# Designing an antibody Fv against antibiotic biosynthesis monooxygenase

Target sequence: MIARLWHGRTPTEKADDYLAFLQQRALPDYRSTPGNIAAYILRRAEGEVTHFTTLTYWHSLESIEAFAGSDISQAKYYPEDADFLLEYEATVQHSELYS

Starting heavy and light chains, each numbered sequentially: VH: EVQLVQSGAEVKKPGASVKVSCKASGYTFTKSPMYWVRQAPGQGLEWIGEIEPFDGKTNFNEKFKSRATLTVDTSTSTAYLELSSLRSEDTAVYYCARGFKYDYWGQGTLVTVSS VL: DIQMTQSPSSLSASVGDRVTITCKASQNIYNNLAWFQQKPGKAPKGLIYSASKLQSGVPSRFSGSGSGTDFTLTISSLQPEDFATYYCQQYYSRPYTFGQGTKVEIK

A model of the two together, with the target as the first chain:
């Protein structure tokens, strides 16, 4: 089982709308990809900046390729991200998941 | 102001196709997904599918996937639903709706399929 | 597919009444639920998204609550313009699905 973590930051005043956007666009895209086990959003306010992490669980790295393409380490972005994100982190982390 | 203006009512015979248009104005067309929903007379709402105007990516309710085509023309800010092999049970009002909150809806297009 | 079941199918109420409509999902959808109002011959109108957040311009007498599988739309004091059919919709996973609707009628 593989965890994929993406991180981004928004101005705090935009955080509620960004959360709703991620829930209505990004998470359904993850969940509709074969091999996705689960998708979650972690949110942490830090003054005037709010951090977002998408935490997704996958059966395998091959399953992630169906979502992310052949270079799974590259982050994916939507057109709407430009209205919210302070910067675009280029890469995402993958970790083996044990319980 | 955001507006979605749909094409007029259609009467079709079984086996024909119909193409419904949804012209958008008042926002950046390529920034928001377009959803299609239908409602048979006296019935509830049914999600048909969606299209991302910026790259043409679509997702469909499997019930419609073999007969429905969603397209956009970004030069005219217009979305299209085409439904082929029409049956009498496809008689419905067809709506387009915009955005991740469904905050704007077209006025609806009645498609009547009868012999 | 995620099934959405509304209760009741219809109700009769008077102006000023508190009205409660419930929606049950066949699996956990967290807070991925919207409520819509539809009047005869009109397109649906969004009321609530994320289970409890009001759409812009929606009167404060409307409220939504719940998470997981059980959700509620409440109208605290029914007004004449609120007689309509109400639908819930899940958007947790495709295909997105609606409840069968609840018709709110004048008593």
């Amino acid at each position: 089982m593989i965890a994929r973590l993406w991180h981004g930051r928004t101005p705090t005043e935009k955080a509620d709308d960004y959360l709703a956007f991620l829930q209505q666009r990004a998470l359904p895209d993850y969940r509709s990809t074969p091999g996705n086990i689960a998708a979650y959003i972690l949110r942490r306010a830090e003054g005037e900046v709010t951090h977002f992490t998408t935490l997704t669980y996958w059966h395998s790295l091959e399953s992630i390729e169906a979502f992310a393409g052949s270079d799974i380490s590259q982050a994916k972005y939507y057109p709407e991200d430009a209205d919210f994100l302070l910067e675009y982190e280029a890469t995402v982390q993958h970790s083996e998941l044990y319980s | 102001e955001v507006q979605l203006v749909q094409s007029g009512a259609e009467v079709k015979k079984p086996g024909a196709s119909v193409k419904v248009s949804c012209k958008a104005s008042g926002y950046t067309f390529t920034k928001s997904p377009m959803y299609w929903v239908r409602q048979a007379p006296g019935q509830g709402l049914e999600w048909i599918g969606e299209i991302e105007p910026f790259d043409g990516k679509t997702n469909f309710n499997e019930k419609f996937k073999s007969r429905a085509t969603l397209t956009v023309d970004t030069s005219t800010s217009t979305a299209y639903l085409e439904l082929s092999s029409l049956r009498s049970e496809d008689t419905a009002v067809y709506y387009c709706a915009r955005g991740f909150k469904y905050d704007y809806w077209g006025q609806g297009t009645l498609v009547t399929v009868s012999s | 597919d995620i099934q959405m079941t509304q209760s009741p199918s219809s109700l009769s109420a008077s102006v000023g009444d508190r009205v409660t409509i419930t929606c049950k999902a066949s699996q956990n959808i967290y807070n991925n639920l919207a409520w819509f109002q539809q009047k005869p011959g009109k397109a649906p109108k969004g009321l609530i998204y994320s289970a409890s957040k009001l759409q812009s311009g929606v009167p404060s007498r409307f409220s939504g609550s719940g998470s997981g599988t059980d959700f509620t739309l409440t109208i605290s004091s029914l007004q004449p313009e609120d007689f309509a059919t109400y639908y819930c919709q899940q958007y947790y996973s495709r295909p997105y699905t609606f409840g069968q609707g609840t018709k709110v009628e004048i008593k």

Every structure and binding outcome here is a computational prediction, not a measurement.

## 1. Does heavy K31→R / light S93→N reduce affinity for the target?

No, predicted affinity rises over the starting design, and this design becomes the reference for comparison. Arginine in CDR-H1 keeps lysine's salt bridge to target D83. In CDR-L3, asparagine grazes target P28 and R31, where serine had no stable contact, while light R94 loses a hydrogen bond to target S32. Either substitution could explain the gain.

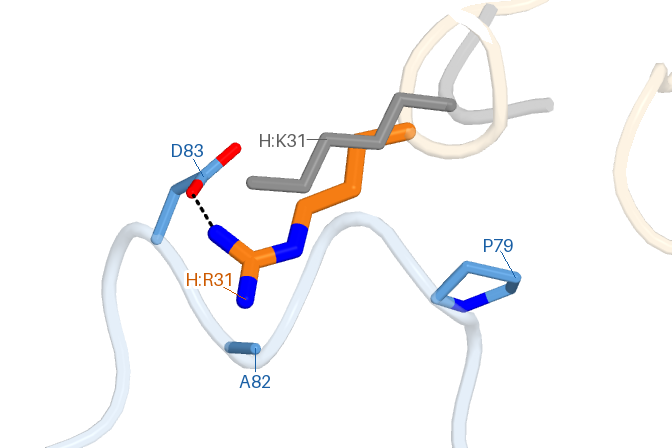
Heavy K31→R near target P79, A82 and D83, with the old side chain gray, the new one orange and the target blue. In every panel, a dashed line is a polar contact in that particular model; only those that persist from model to model count as bonds in the text.

## 2. What does heavy K101→R do to predicted binding?

Decline, so lysine stays. Both residues at this CDR-H3 position form a salt bridge with target D17 and a backbone hydrogen bond to target Q24. The contacts leave the difference unexplained.

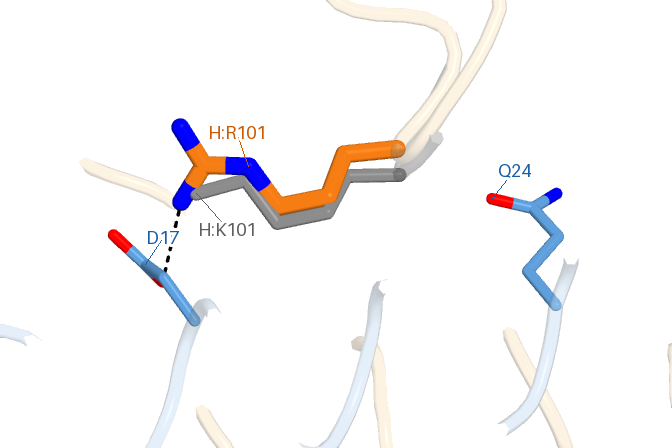
Heavy K101→R beside target D17 and Q24.

## 3. Is light R94→H neutral for binding?

No, it is predicted to be very detrimental, and the reference stands. Arginine in CDR-L3 pairs with target D29, despite lying near the positive target R25. Histidine, shorter and mostly uncharged, rests against target P28 instead. Losing the salt bridge probably outweighs any relief from repulsion.

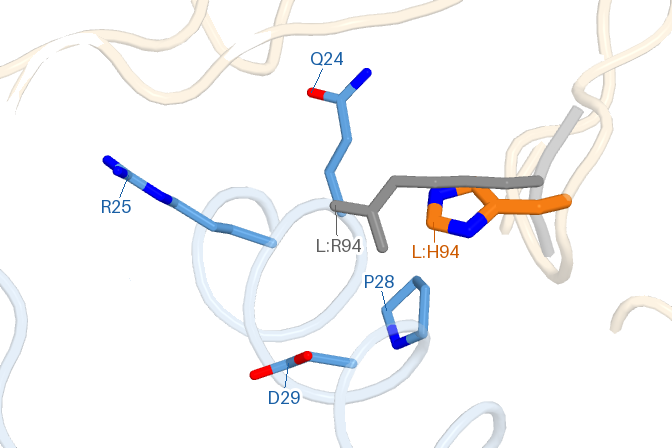
Light R94→H with target Q24, R25, P28 and D29.

## 4. Would heavy P33→D damage the interface?

No, binding is expected to benefit, making this the new reference. Proline in CDR-H1 only brushed target E80. Aspartate lies against target R25, forms a salt bridge with it, and hydrogen-bonds to E80 through its backbone. Proline lacks an amide hydrogen to donate, so simply replacing it may be part of the benefit. Elsewhere, light Y96 gains contact with target Q24, while heavy K101 loses its bond to Q24 and light Y91 leaves target Q23.

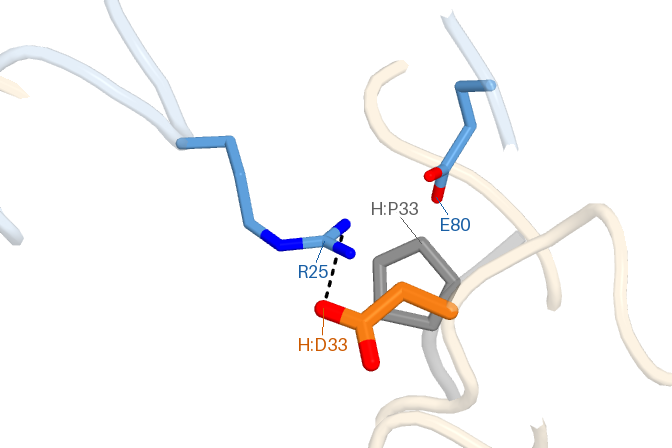
Heavy P33→D with target R25 and E80.

## 5. Does light N93→Q / R94→K lower affinity?

Yes, modelled affinity falls, and neither substitution is kept. Glutamine gives up asparagine's slight contact with target P28 and R31. Lysine preserves the salt bridge to target D29 and leans on P28, so keeping that charge pair is apparently not enough to preserve this stretch of CDR-L3.

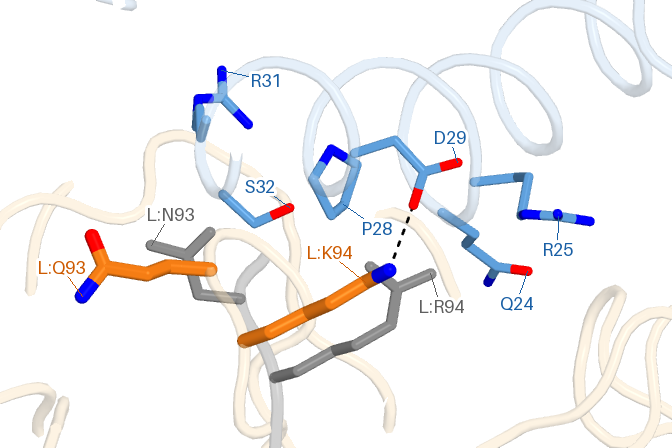
Light N93→Q / R94→K with target Q24, R25, P28, D29, R31 and S32.

## 6. What verdict describes the predicted effect of heavy F54→Y / F100→Q?

Decline, and a steep one, so the reference stays. Tyrosine in CDR-H2 sits against target P79 as phenylalanine did. In CDR-H3, however, F100 nestled among target D17, A20, F21, Q24 and F84, with a backbone hydrogen bond to Q24, and glutamine retains only F21. Putting a polar side chain into this partly hydrophobic patch is the likelier cause, though it is not tested alone.

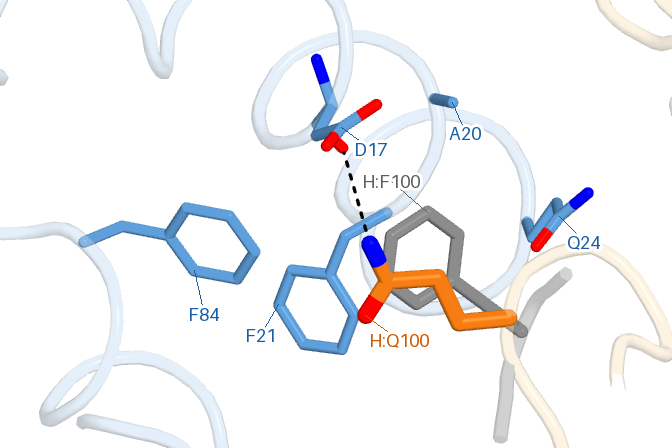
Heavy F100→Q among target D17, A20, F21, Q24 and F84.

## 7. Is heavy S32→G / light Y49→R a neutral change?

No, it is computed to be strongly harmful and is dropped. Glycine in CDR-H1 turns a faint contact with target E80 into a backbone hydrogen bond. Arginine in the light framework replaces tyrosine's hydrogen bond to target D17 with a salt bridge and still touches target A20. These apparent gains do not explain the result, although glycine's flexibility or the missing aromatic ring might.

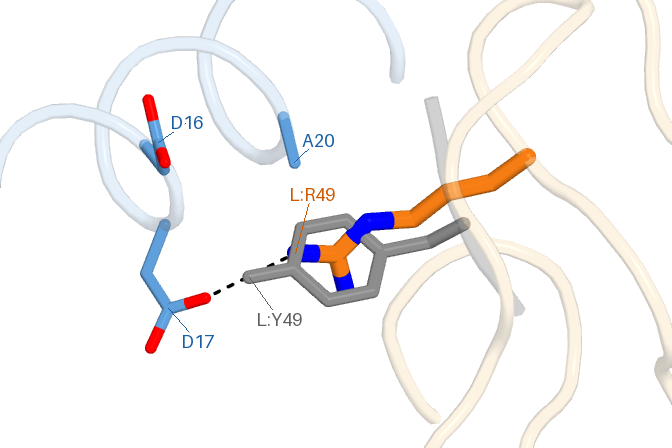
Light Y49→R near target D16, D17 and A20.

## 8. Does light N31→D harm the interface?

Yes, predicted binding suffers, and asparagine remains. Both side chains hydrogen-bond from CDR-L1 to target Q23. Light Y91 regains contact with Q23 while light Y96 loses target Q24, which offers no clear explanation. Aspartate may pay more to shed water without gaining a charged partner.

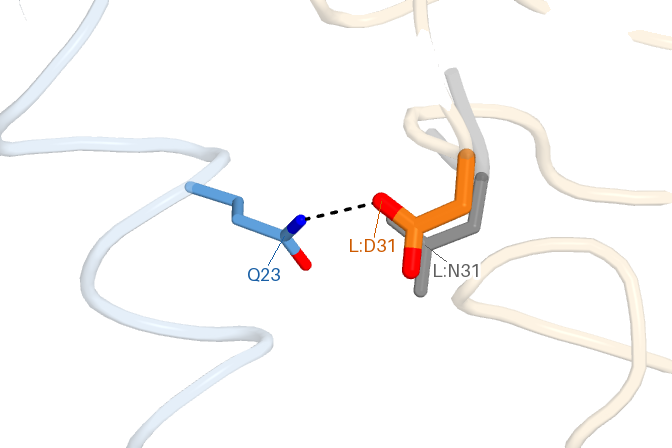
Light N31→D beside target Q23.

## 9. Does heavy R31→F / E52→N / K101→D weaken affinity?

Yes, the prediction is far poorer, and the reference holds. The original residues, one in each heavy CDR, formed salt bridges with target D83, R25 and D17, respectively. The substitutions remove two charges and reverse the third. No reliable bound arrangement emerges, so the new contacts are unknown.

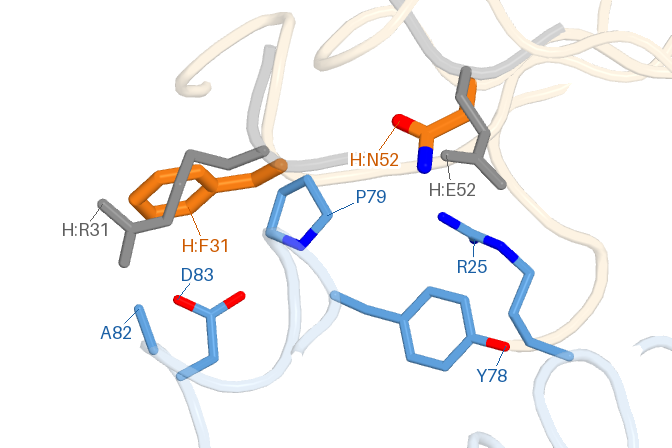
Heavy R31→F / E52→N laid onto the reference's pose, with target R25, Y78, P79, A82 and D83.

## 10. How does heavy N59→Y / light K53→F affect modelled binding?

Decline, by a wide margin, so both are discarded. Tyrosine in CDR-H2 makes a hydrogen bond to target D29, which asparagine only skimmed. In CDR-L2, phenylalanine trades lysine's salt bridge with target D16 for plain contact. A nonpolar ring is a poor partner for a carboxylate, making it the more plausible culprit.

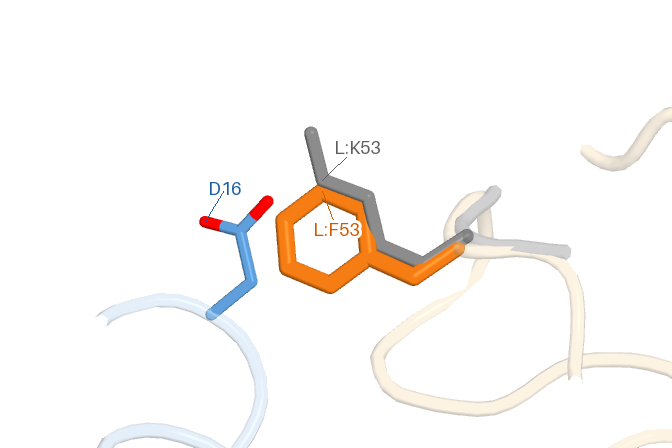
Light K53→F beside target D16.

## 11. Is heavy T30→S / E52→T neutral as far as binding goes?

No, it is predicted to be detrimental, leaving the reference unchanged. Serine in CDR-H1 just brushes target P79, as threonine did. In CDR-H2, glutamate lay against target R25 and formed a salt bridge, whereas threonine offers only a hydrogen bond. That suggests R25 prefers a charged partner here.

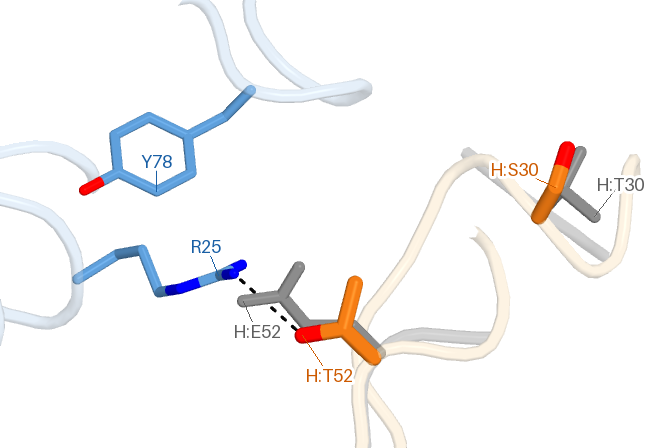
Heavy T30→S / E52→T with target R25 and Y78.

## 12. Would heavy D33→L / E52→N / K101→D disrupt the interface?

Yes, binding is expected to suffer badly, and nothing is carried forward. The design removes both acids that paired with target R25 and puts an acid where lysine paired with target D17. It cannot be placed on the target with confidence. Design 9 shares E52→N / K101→D and fares similarly, which points to that pair without establishing leucine's effect.

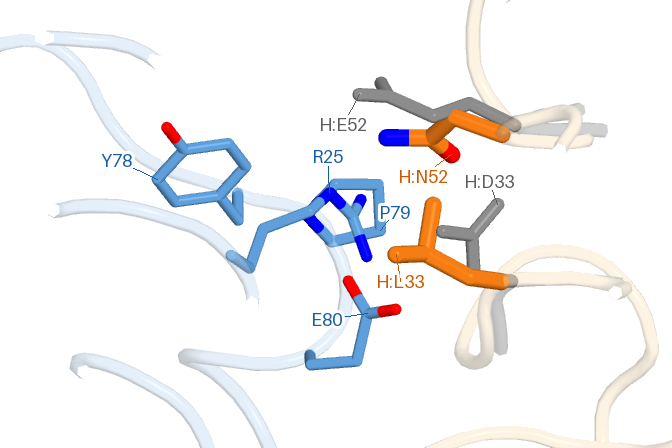
Heavy D33→L / E52→N overlaid on the reference's pose, with target R25, Y78, P79 and E80.

## 13. Does heavy D33→M / light S50→T / light Y91→D reduce affinity?

No, predicted affinity increases, and this becomes the reference. Methionine gives up the salt bridge to target R25 but still lies against it and keeps the backbone hydrogen bond to target E80, so position 33 evidently need not be acidic. Threonine in CDR-L2 settles against target A20, which serine only grazed. Aspartate in CDR-L3 contacts target Q24, as tyrosine did. Light N93 also gains a hydrogen bond to target R31, while light N32 leaves target Q23. No single substitution can be credited.

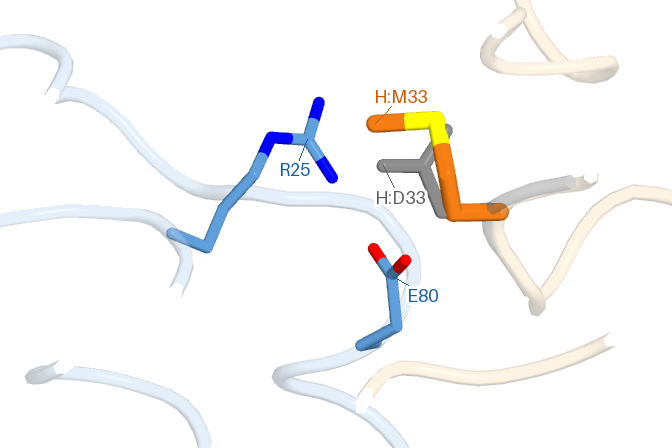
Heavy D33→M with target R25 and E80.

## 14. What verdict sums up the computed effect of heavy Y35→H / light Y92→W?

Decline, so both tyrosines stay. Histidine in CDR-H1 scarcely reaches target Q24, to which tyrosine hydrogen-bonded, and light Y96 also loses contact with Q24. Tryptophan in CDR-L3 keeps both the packing and the backbone hydrogen bond with target R31. The lost bond from heavy Y35 is the more visible cost.

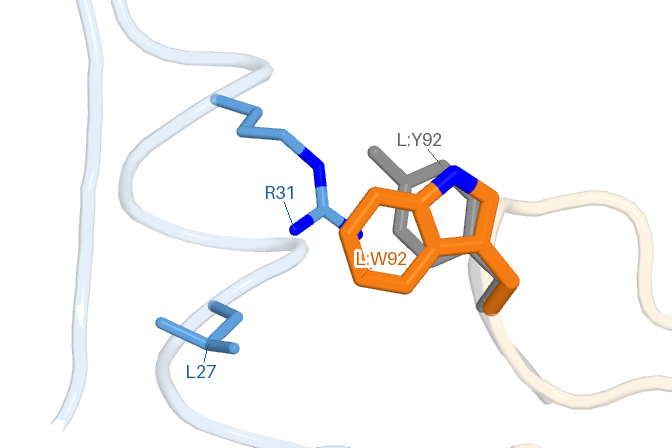
Light Y92→W beside target L27 and R31.

## 15. Is heavy R31→K / light Y49→H / light Y92→F a neutral change?

No, it is predicted to be highly detrimental and is not kept. Lysine retains the salt bridge to target D83, and phenylalanine retains the contacts with target R31. Histidine, though, loses the hydrogen bond to target D17 and most of the contact with target A20. Heavy M33, Y35 and F100 also lose interactions with target E80, Q24 and D17, respectively. Light position 49 is the leading suspect, but it is not isolated.

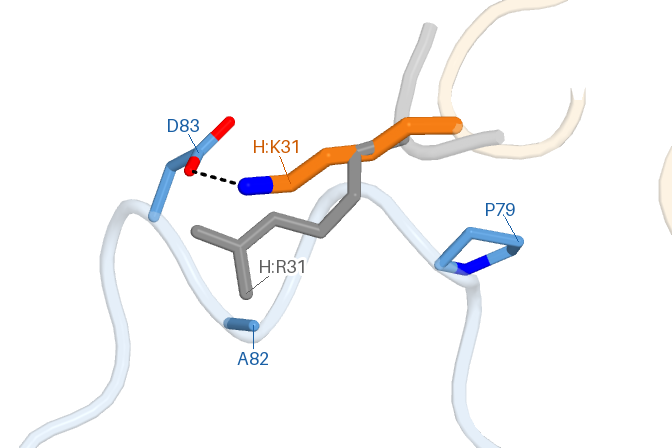
Heavy R31→K near target P79, A82 and D83.

## What does this target want from a binder?

Design 13 is the best overall, with a confidently modelled interface and much better predicted binding than the start. It carries heavy K31→R / P33→M and light S50→T / Y91→D / S93→N.

Final sequences: VH: EVQLVQSGAEVKKPGASVKVSCKASGYTFTRSMMYWVRQAPGQGLEWIGEIEPFDGKTNFNEKFKSRATLTVDTSTSTAYLELSSLRSEDTAVYYCARGFKYDYWGQGTLVTVSS VL: DIQMTQSPSSLSASVGDRVTITCKASQNIYNNLAWFQQKPGKAPKGLIYTASKLQSGVPSRFSGSGSGTDFTLTISSLQPEDFATYYCQQDYNRPYTFGQGTKVEIK

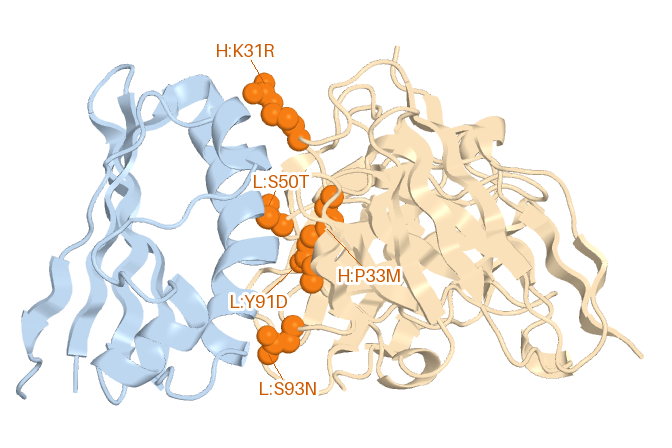
The final complex, with the target pale blue, the binder pale orange and side chains that differ from the start as orange spheres.

The predictions favor complementary charges across this largely helical surface. Heavy R31, heavy K101, light K53 and light R94 meet target D83, D17, D16 and D29, respectively, while heavy E52 meets target R25.

They also favor aromatic packing, with heavy F100 against target A20, F21 and F84, heavy F54 against target P79, and light Y92 against target R31. Light Y49 and T50 cover target A20. Heavy position 33 does better with a residue that lies along target R25 and bonds to target E80 through its backbone than with proline. Neutral hydrogen bonders complete the interface: heavy Y35 and light Y96 at target Q24, light Y49 at target D17, light N31 at target Q23, and light N93 at target R31.

The predictions argue against removing or reversing the paired charges in the final design, making heavy F100 polar, or replacing heavy Y35 or light Y49, although much of this evidence comes from combined substitutions. Even heavy K101→R and light N31→D, which keep their contacts, lower predicted binding.